Researcher: The target is a protein containing a signal transduction histidine kinase dimerisation/phosphoacceptor domain, and the site is a mostly helical surface with a short loop.

The target sequence is: MTSDNQTEQLNKLVHDARAPLNRISMNAELIKLVLENDMPKEKALDALDKIINNCQQCSESLQKITDSQ

The starting binder, a nanobody, is: QVQLVESGGGSVQAGGSLRLSCAASGKTENFLFLGWFRQAPGKEREGVAALIWEDGDEYYADSVKGRFTVSLDNAKNTVYLQMNSLKPEDTALYYCAALVLKRGGGGRFGVLYYWGQGTQVTVSA

Modeller: The structures and binding effects are all computed rather than measured, so they may be mistaken. Numbering runs sequentially along each chain, without an antibody scheme. Each round makes swaps in the baseline, the best binder so far.

Researcher: The starting nanobody has no reliable pose, so its contacts are unknown. With F33Y in CDR1, D57Y and E58A in CDR2, and F109I in CDR3, is it predicted to be a stronger binder?

Modeller: No, weaker, so the baseline stays. The variant has no reliable pose either, leaving no contacts to explain the drop.

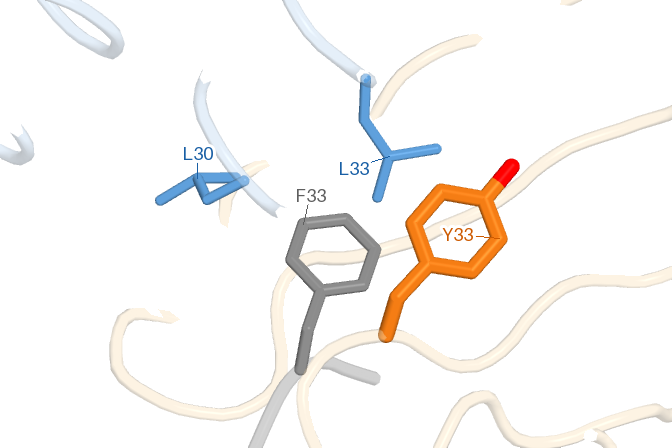
F33Y near target Leu30 and Leu33, with the old side chain gray, the new one orange and target residues blue. These views use one predicted model apiece and draw its polar contacts as dashes; the discussion ignores those that don't recur across predictions.

Researcher: Is predicted binding preserved with L99E, in CDR3?

Modeller: No, it's reduced, and leucine stays. The swap puts a charge in place of a hydrophobic side chain, but its surroundings remain uncertain.

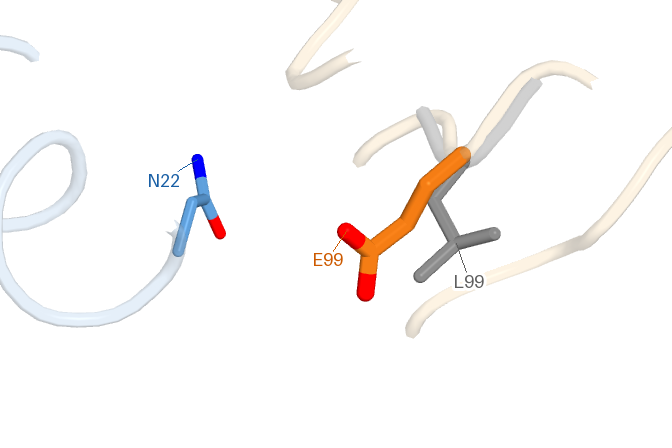
L99E near target Asn22, with the old binder laid onto the new pose.

Researcher: Does F109N weaken the modelled interaction?

Modeller: No, it's essentially unaffected, and the baseline stands. Neither the aromatic ring nor the small amide yields a dependable pose.

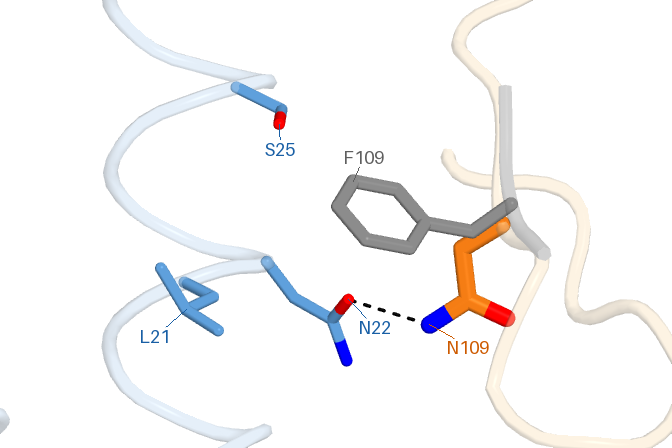
F109N beside target Leu21, Asn22 and Ser25.

Researcher: Compare F33V with the baseline, where Phe33 has no established partners. Which is predicted to bind more tightly?

Modeller: The variant, which becomes the baseline. A credible pose appears, with Val33 against target Met26 and Leu30. The smaller hydrophobic side chain may fit that nonpolar patch more easily in this design.

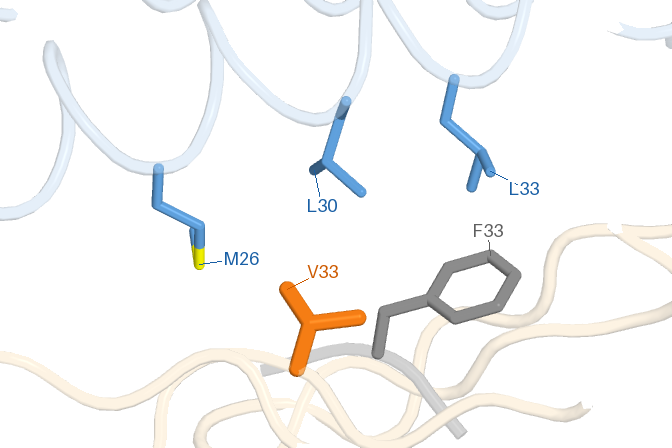
F33V beside target Met26, Leu30 and Leu33.

Researcher: V33Y replaces that valine, and R103E changes a CDR3 arginine that grazes target Asn22. Is the variant expected to bind more strongly?

Modeller: No, far more weakly, and neither swap is kept. The pose becomes uncertain again. Added bulk or the reversed charge could be responsible.

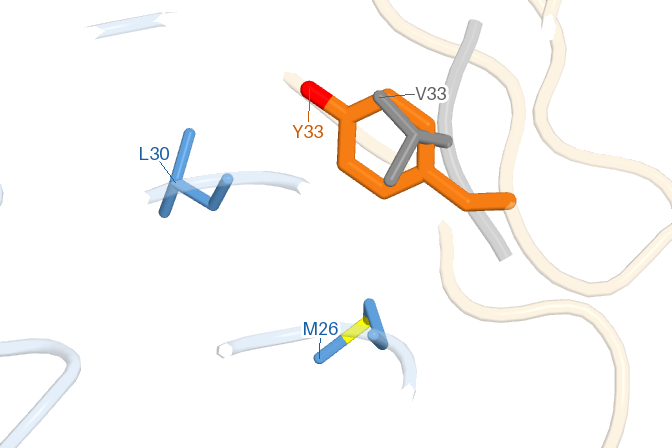
V33Y beside target Met26 and Leu30.

Researcher: Binder Leu32 rests on target Met26, and binder Glu54 forms a salt bridge with target Arg23. Is predicted binding preserved with L32F and E54D?

Modeller: Preserved and improved, so both carry forward. The pose shifts, with Phe32 covering target Met26, Asn27 and Leu30. Asp54 pairs with target Arg23 and Lys50 and hydrogen bonds to Asn27. In the binder's framework, Phe37 meets target Asn37 and Met39, and Arg45 replaces Gly47 in bonding to Asn37. Binder Val33 loses its packing. The broader ring and shorter acid may together seat the nanobody better.

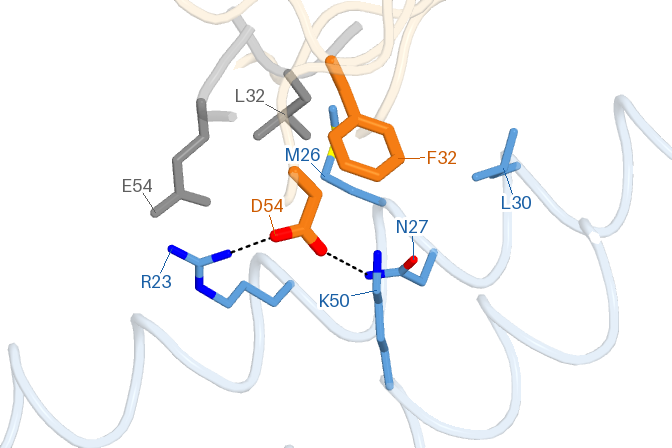
L32F and E54D among target Arg23, Met26, Asn27, Leu30 and Lys50.

Researcher: Binder Val33 now only brushes target Leu30 and Leu33, while binder Trp53, Arg103 and Gly110 make no lasting contact. Do V33Y, W53L, R103E and G110V weaken the modelled interaction?

Modeller: No, it tightens, and all four are kept. Tyr33 lies against both leucines, and Glu103 hydrogen bonds to target Asn22. Binder Leu99 gains target Leu30, although Asp54 loses target Asn27 and Asp57 nears the like-charged target Asp46. V33Y and R103E fared badly as a pair earlier, so their value probably depends on the shifted pose or the accompanying swaps.

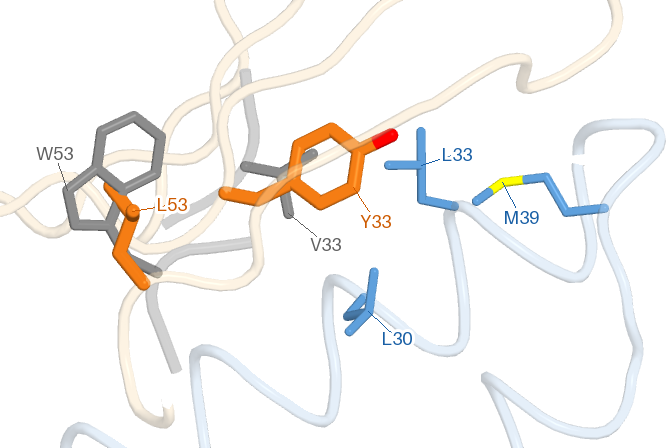
V33Y and W53L near target Leu30, Leu33 and Met39.

Researcher: Take I52N, V100T and F109S. Ile52 skims target Leu30 and Lys50, Val100 has no regular partner, and Phe109 lies on target Leu21, Asn22 and Ser25. Which is predicted to bind more tightly, variant or baseline?

Modeller: The variant, and it takes over. Asn52 still only skims, Thr100 stays free, and Ser109 hydrogen bonds to target Asn22. Binder Asp54 gains target Met26, Phe32 leaves target Asn27 and Leu30, and Asp57 moves away from target Asp46. The new bond and reduced repulsion may help, but no single swap can take the credit.

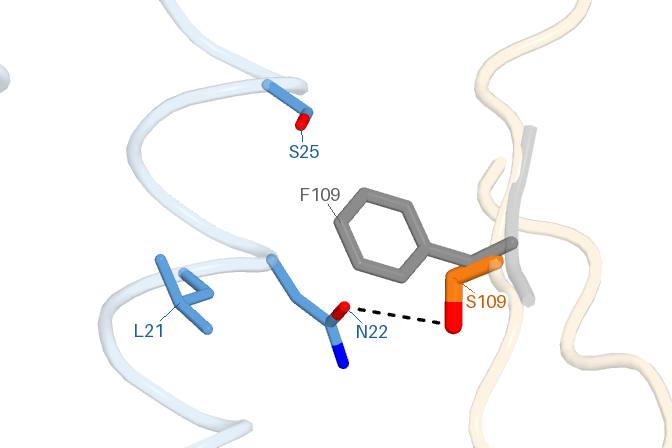
F109S beside target Leu21, Asn22 and Ser25.

Researcher: Leu112 in CDR3 has no stable contact with the target. Does L112H make a stronger predicted binder?

Modeller: No, an equivalent one, so leucine stays. Histidine finds no partner either. Binder Glu44 loses a hydrogen bond to the backbone of target Asp38, apparently at little cost.

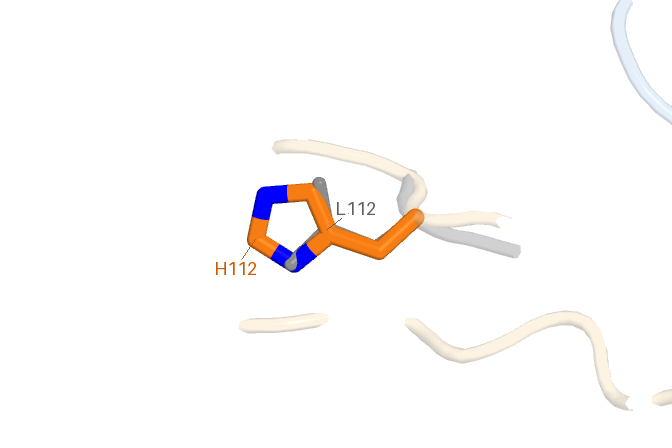
L112H, with no target residue close enough to draw.

Researcher: Binder Asp55 pairs with target Lys50, and Tyr59 lies on target Met39, Pro40 and Lys43. In CDR3, Leu101 touches target Asn22 and Met26, and Val111 touches target Ser25, Met26 and Glu29. Is predicted binding preserved with D55N, Y59R, L101F and V111N?

Modeller: No, it's greatly reduced, and the baseline holds. No trustworthy pose remains. Neutralising an acid while changing the size or polarity of three packing residues probably disrupts too much at once.

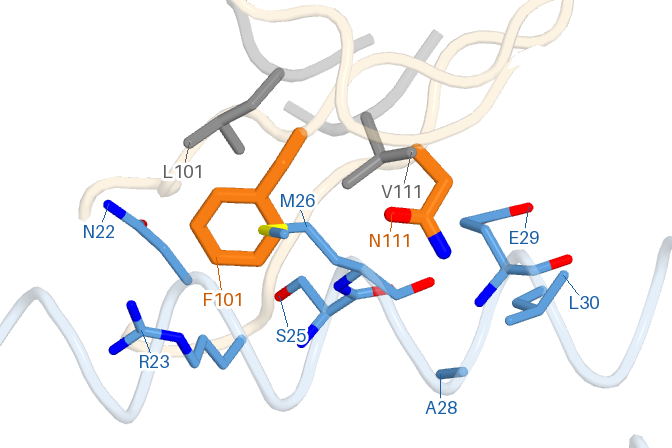
V111N and L101F laid onto the earlier pose, near target Asn22, Ser25, Met26 and Glu29.

Researcher: Next come Y33H, D55E, L101A and G107D. Binder Tyr33, Asp55 and Leu101 have the partners already described, and Gly107 grazes target Arg18. Do these swaps weaken the modelled interaction?

Modeller: Yes, severely, and none is kept. Glu55 still pairs with target Lys50, but His33 loses target Leu33, Ala101 loses target Asn22, and Asp107 holds nothing. Binder Glu44, Asp57 and Leu99 also lose target Asp38, Lys43 and Leu30, respectively. The smaller side chains at 33 and 101 may leave the helix poorly covered.

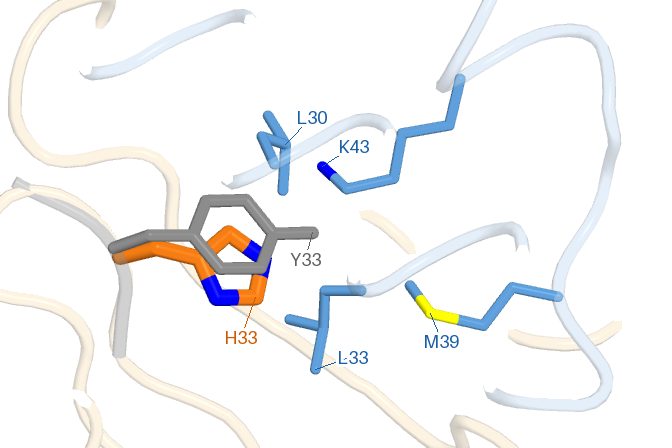
Y33H near target Leu30, Leu33, Met39 and Lys43.

Researcher: Now pair G107D, at the fringe of target Arg18, with V111L, where valine spans target Ser25, Met26 and Glu29. Which design has the tighter predicted binding?

Modeller: The baseline does. Asp107 gains a salt bridge to target Arg18, but Leu111 loses target Met26 and the pose shifts. Binder Phe37 and Glu44 leave the target's loop and Asp57 nears target Asp46, while the binder's backbone gains bonds to target Asn37 and Lys43. The new polar contacts seem not to repay the lost fit.

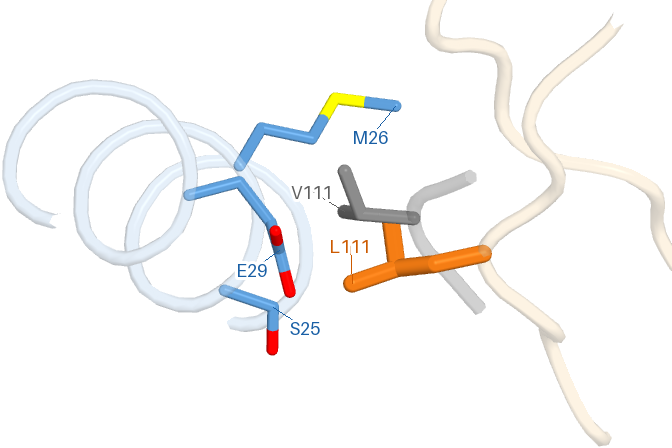
V111L beside target Ser25, Met26 and Glu29.

Researcher: Tyr113 in CDR3 has no persistent target partner. Is the Y113S variant predicted to be stronger?

Modeller: Yes, stronger, and it becomes the baseline. Ser113 has no partner either, and binder Glu44 loses its bond to target Asp38, so the contacts don't explain the gain.

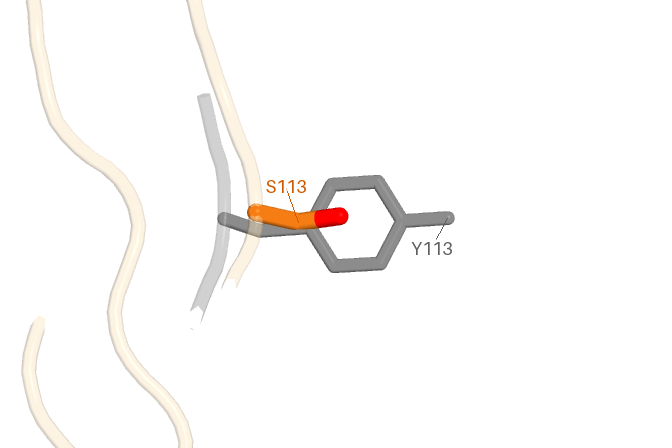
Y113S, with no target residue within drawing range.

Researcher: Gly56 in CDR2 makes no lasting contact. Is computed binding preserved with G56D?

Modeller: Yes, essentially preserved, and the baseline is unchanged. The aspartate doesn't engage the target, which probably explains the tolerance.

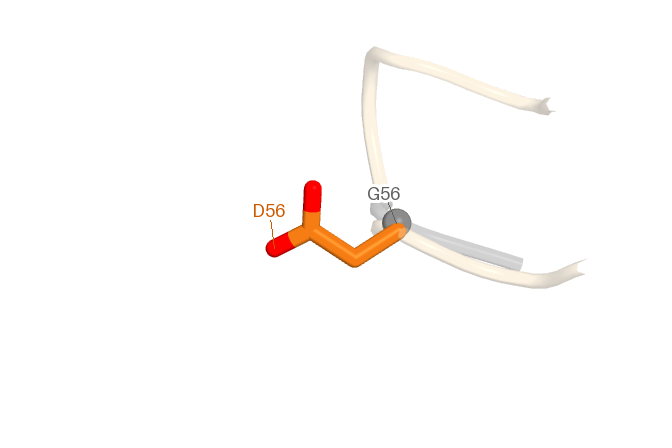
G56D, with no target residue near enough to show.

Researcher: Does combining G56D and L112H, both at positions without firm contacts, weaken the predicted interaction?

Modeller: No, it's essentially unaffected, and neither is adopted. Both new side chains remain unengaged, as they do separately.

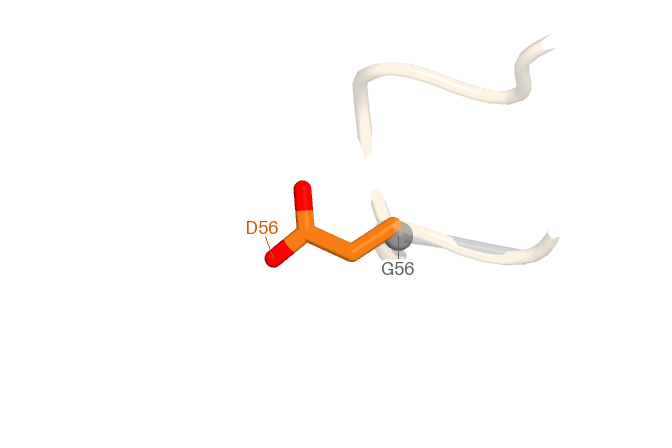
G56D in the double variant, with no target residue close enough to draw.

Researcher: Binder Glu58 brushes target Lys43, and Leu99 nestles against target Glu29, Leu30 and Leu33. Which is expected to bind more tightly, the baseline or a variant with E58P and L99E?

Modeller: The baseline, by a wide margin. Glu99 loses both leucines and sits against the like-charged target Glu29. Pro58 has no stable contact, and binder Asp57 loses its salt bridge to target Lys43. Repulsion and lost hydrophobic packing are likely causes, though proline may also distort CDR2.

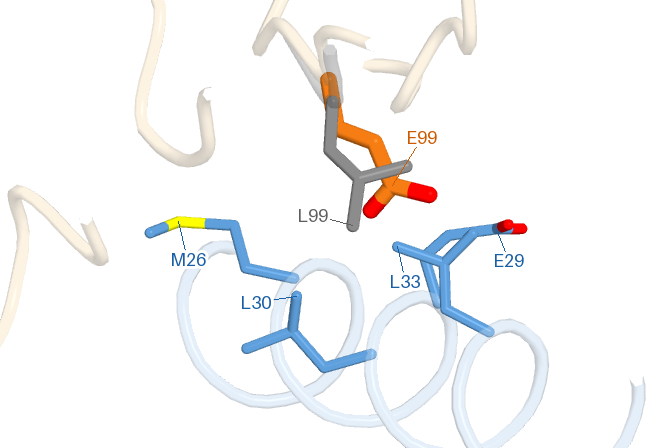
L99E among target Met26, Glu29, Leu30 and Leu33.

Researcher: Y33P removes the ring lying on target Leu30 and Leu33. Is that variant a stronger predicted binder?

Modeller: No, far weaker, so tyrosine stays. Pro33 holds neither leucine, and the pose shifts. Binder Leu99 gains target Met26, but binder Phe37 and Glu46 lose their packing on the target's loop. Proline lacks both reach and a backbone NH, so it may alter the local fold as well as empty the contact.

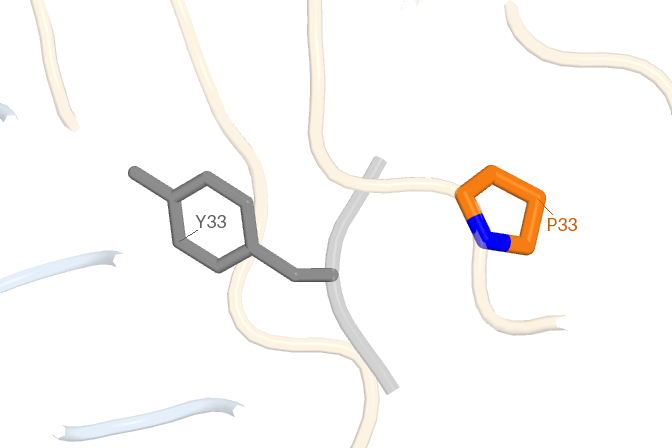
Y33P, with the old binder laid onto the new pose and no target residue close enough to draw.

Researcher: Binder Asp55 pairs with target Lys50, Leu99 covers target Glu29, Leu30 and Leu33, and Leu101 covers target Asn22 and Met26. Is predicted binding preserved with D55E, L99T and L101I?

Modeller: No, it's sharply reduced, and the baseline stays. Glu55 touches target Lys50 without a salt bridge, Thr99 keeps only target Glu29, and Ile101 only target Asn22. Binder Asp57 and Val111 lose target Lys43 and Met26, respectively. Those losses probably outweigh a new hydrogen bond from binder Ser113 to target Glu29.

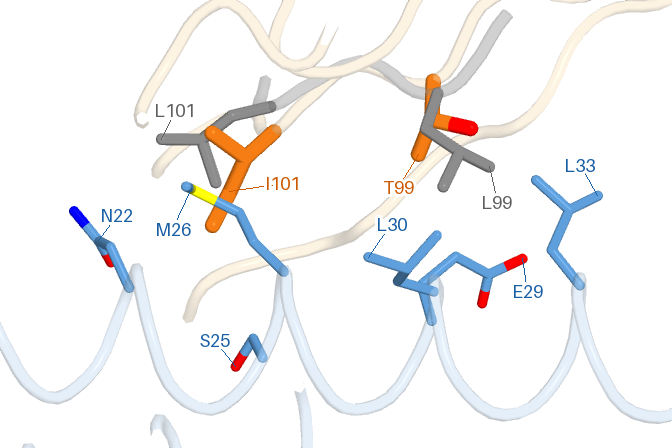
L99T and L101I near target Asn22, Met26, Glu29, Leu30 and Leu33.

Researcher: Which design is best overall?

Modeller: The one carrying L32F, F33Y, I52N, W53L, E54D, V100T, R103E, F109S, G110V and Y113S. Its predicted binding is far better than the start's, and its interface is modelled with confidence.

Its sequence is: QVQLVESGGGSVQAGGSLRLSCAASGKTENFFYLGWFRQAPGKEREGVAALNLDDGDEYYADSVKGRFTVSLDNAKNTVYLQMNSLKPEDTALYYCAALTLKEGGGGRSVVLSYWGQGTQVTVSA

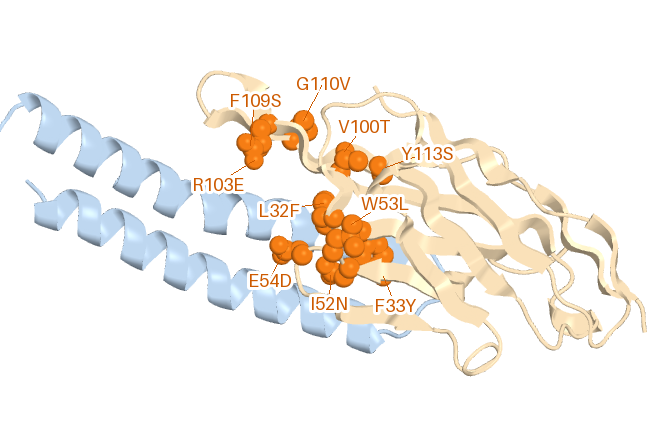
The final complex, with the target pale blue, the binder pale orange and side chains that differ from the start as orange spheres.

Researcher: What does this target want from a binder?

Modeller: The predictions favor hydrophobic cover over target Met26, Leu30 and Leu33, supplied here by the binder's aromatic Phe32 and Tyr33, aliphatic Leu99, Leu101 and Val111, and framework Trp115. Binder Phe37, Tyr59 and the backbone at 45 and 47 hold the target's loop from Asn37 to Pro40.

Around that core, they favor acids at binder positions 54, 55 and 57, facing target Arg23, Lys50 and Lys43, and accommodate a small polar residue at 109 beside target Asn22. Binder positions 56 and 112 tolerate the swaps tried.

They disfavor proline at binder position 33 and glutamate at 99. On the less direct evidence of combined swaps, they also disfavor reshaping the side chains at 99, 101 and 111, or gaining a peripheral salt bridge at the expense of core packing.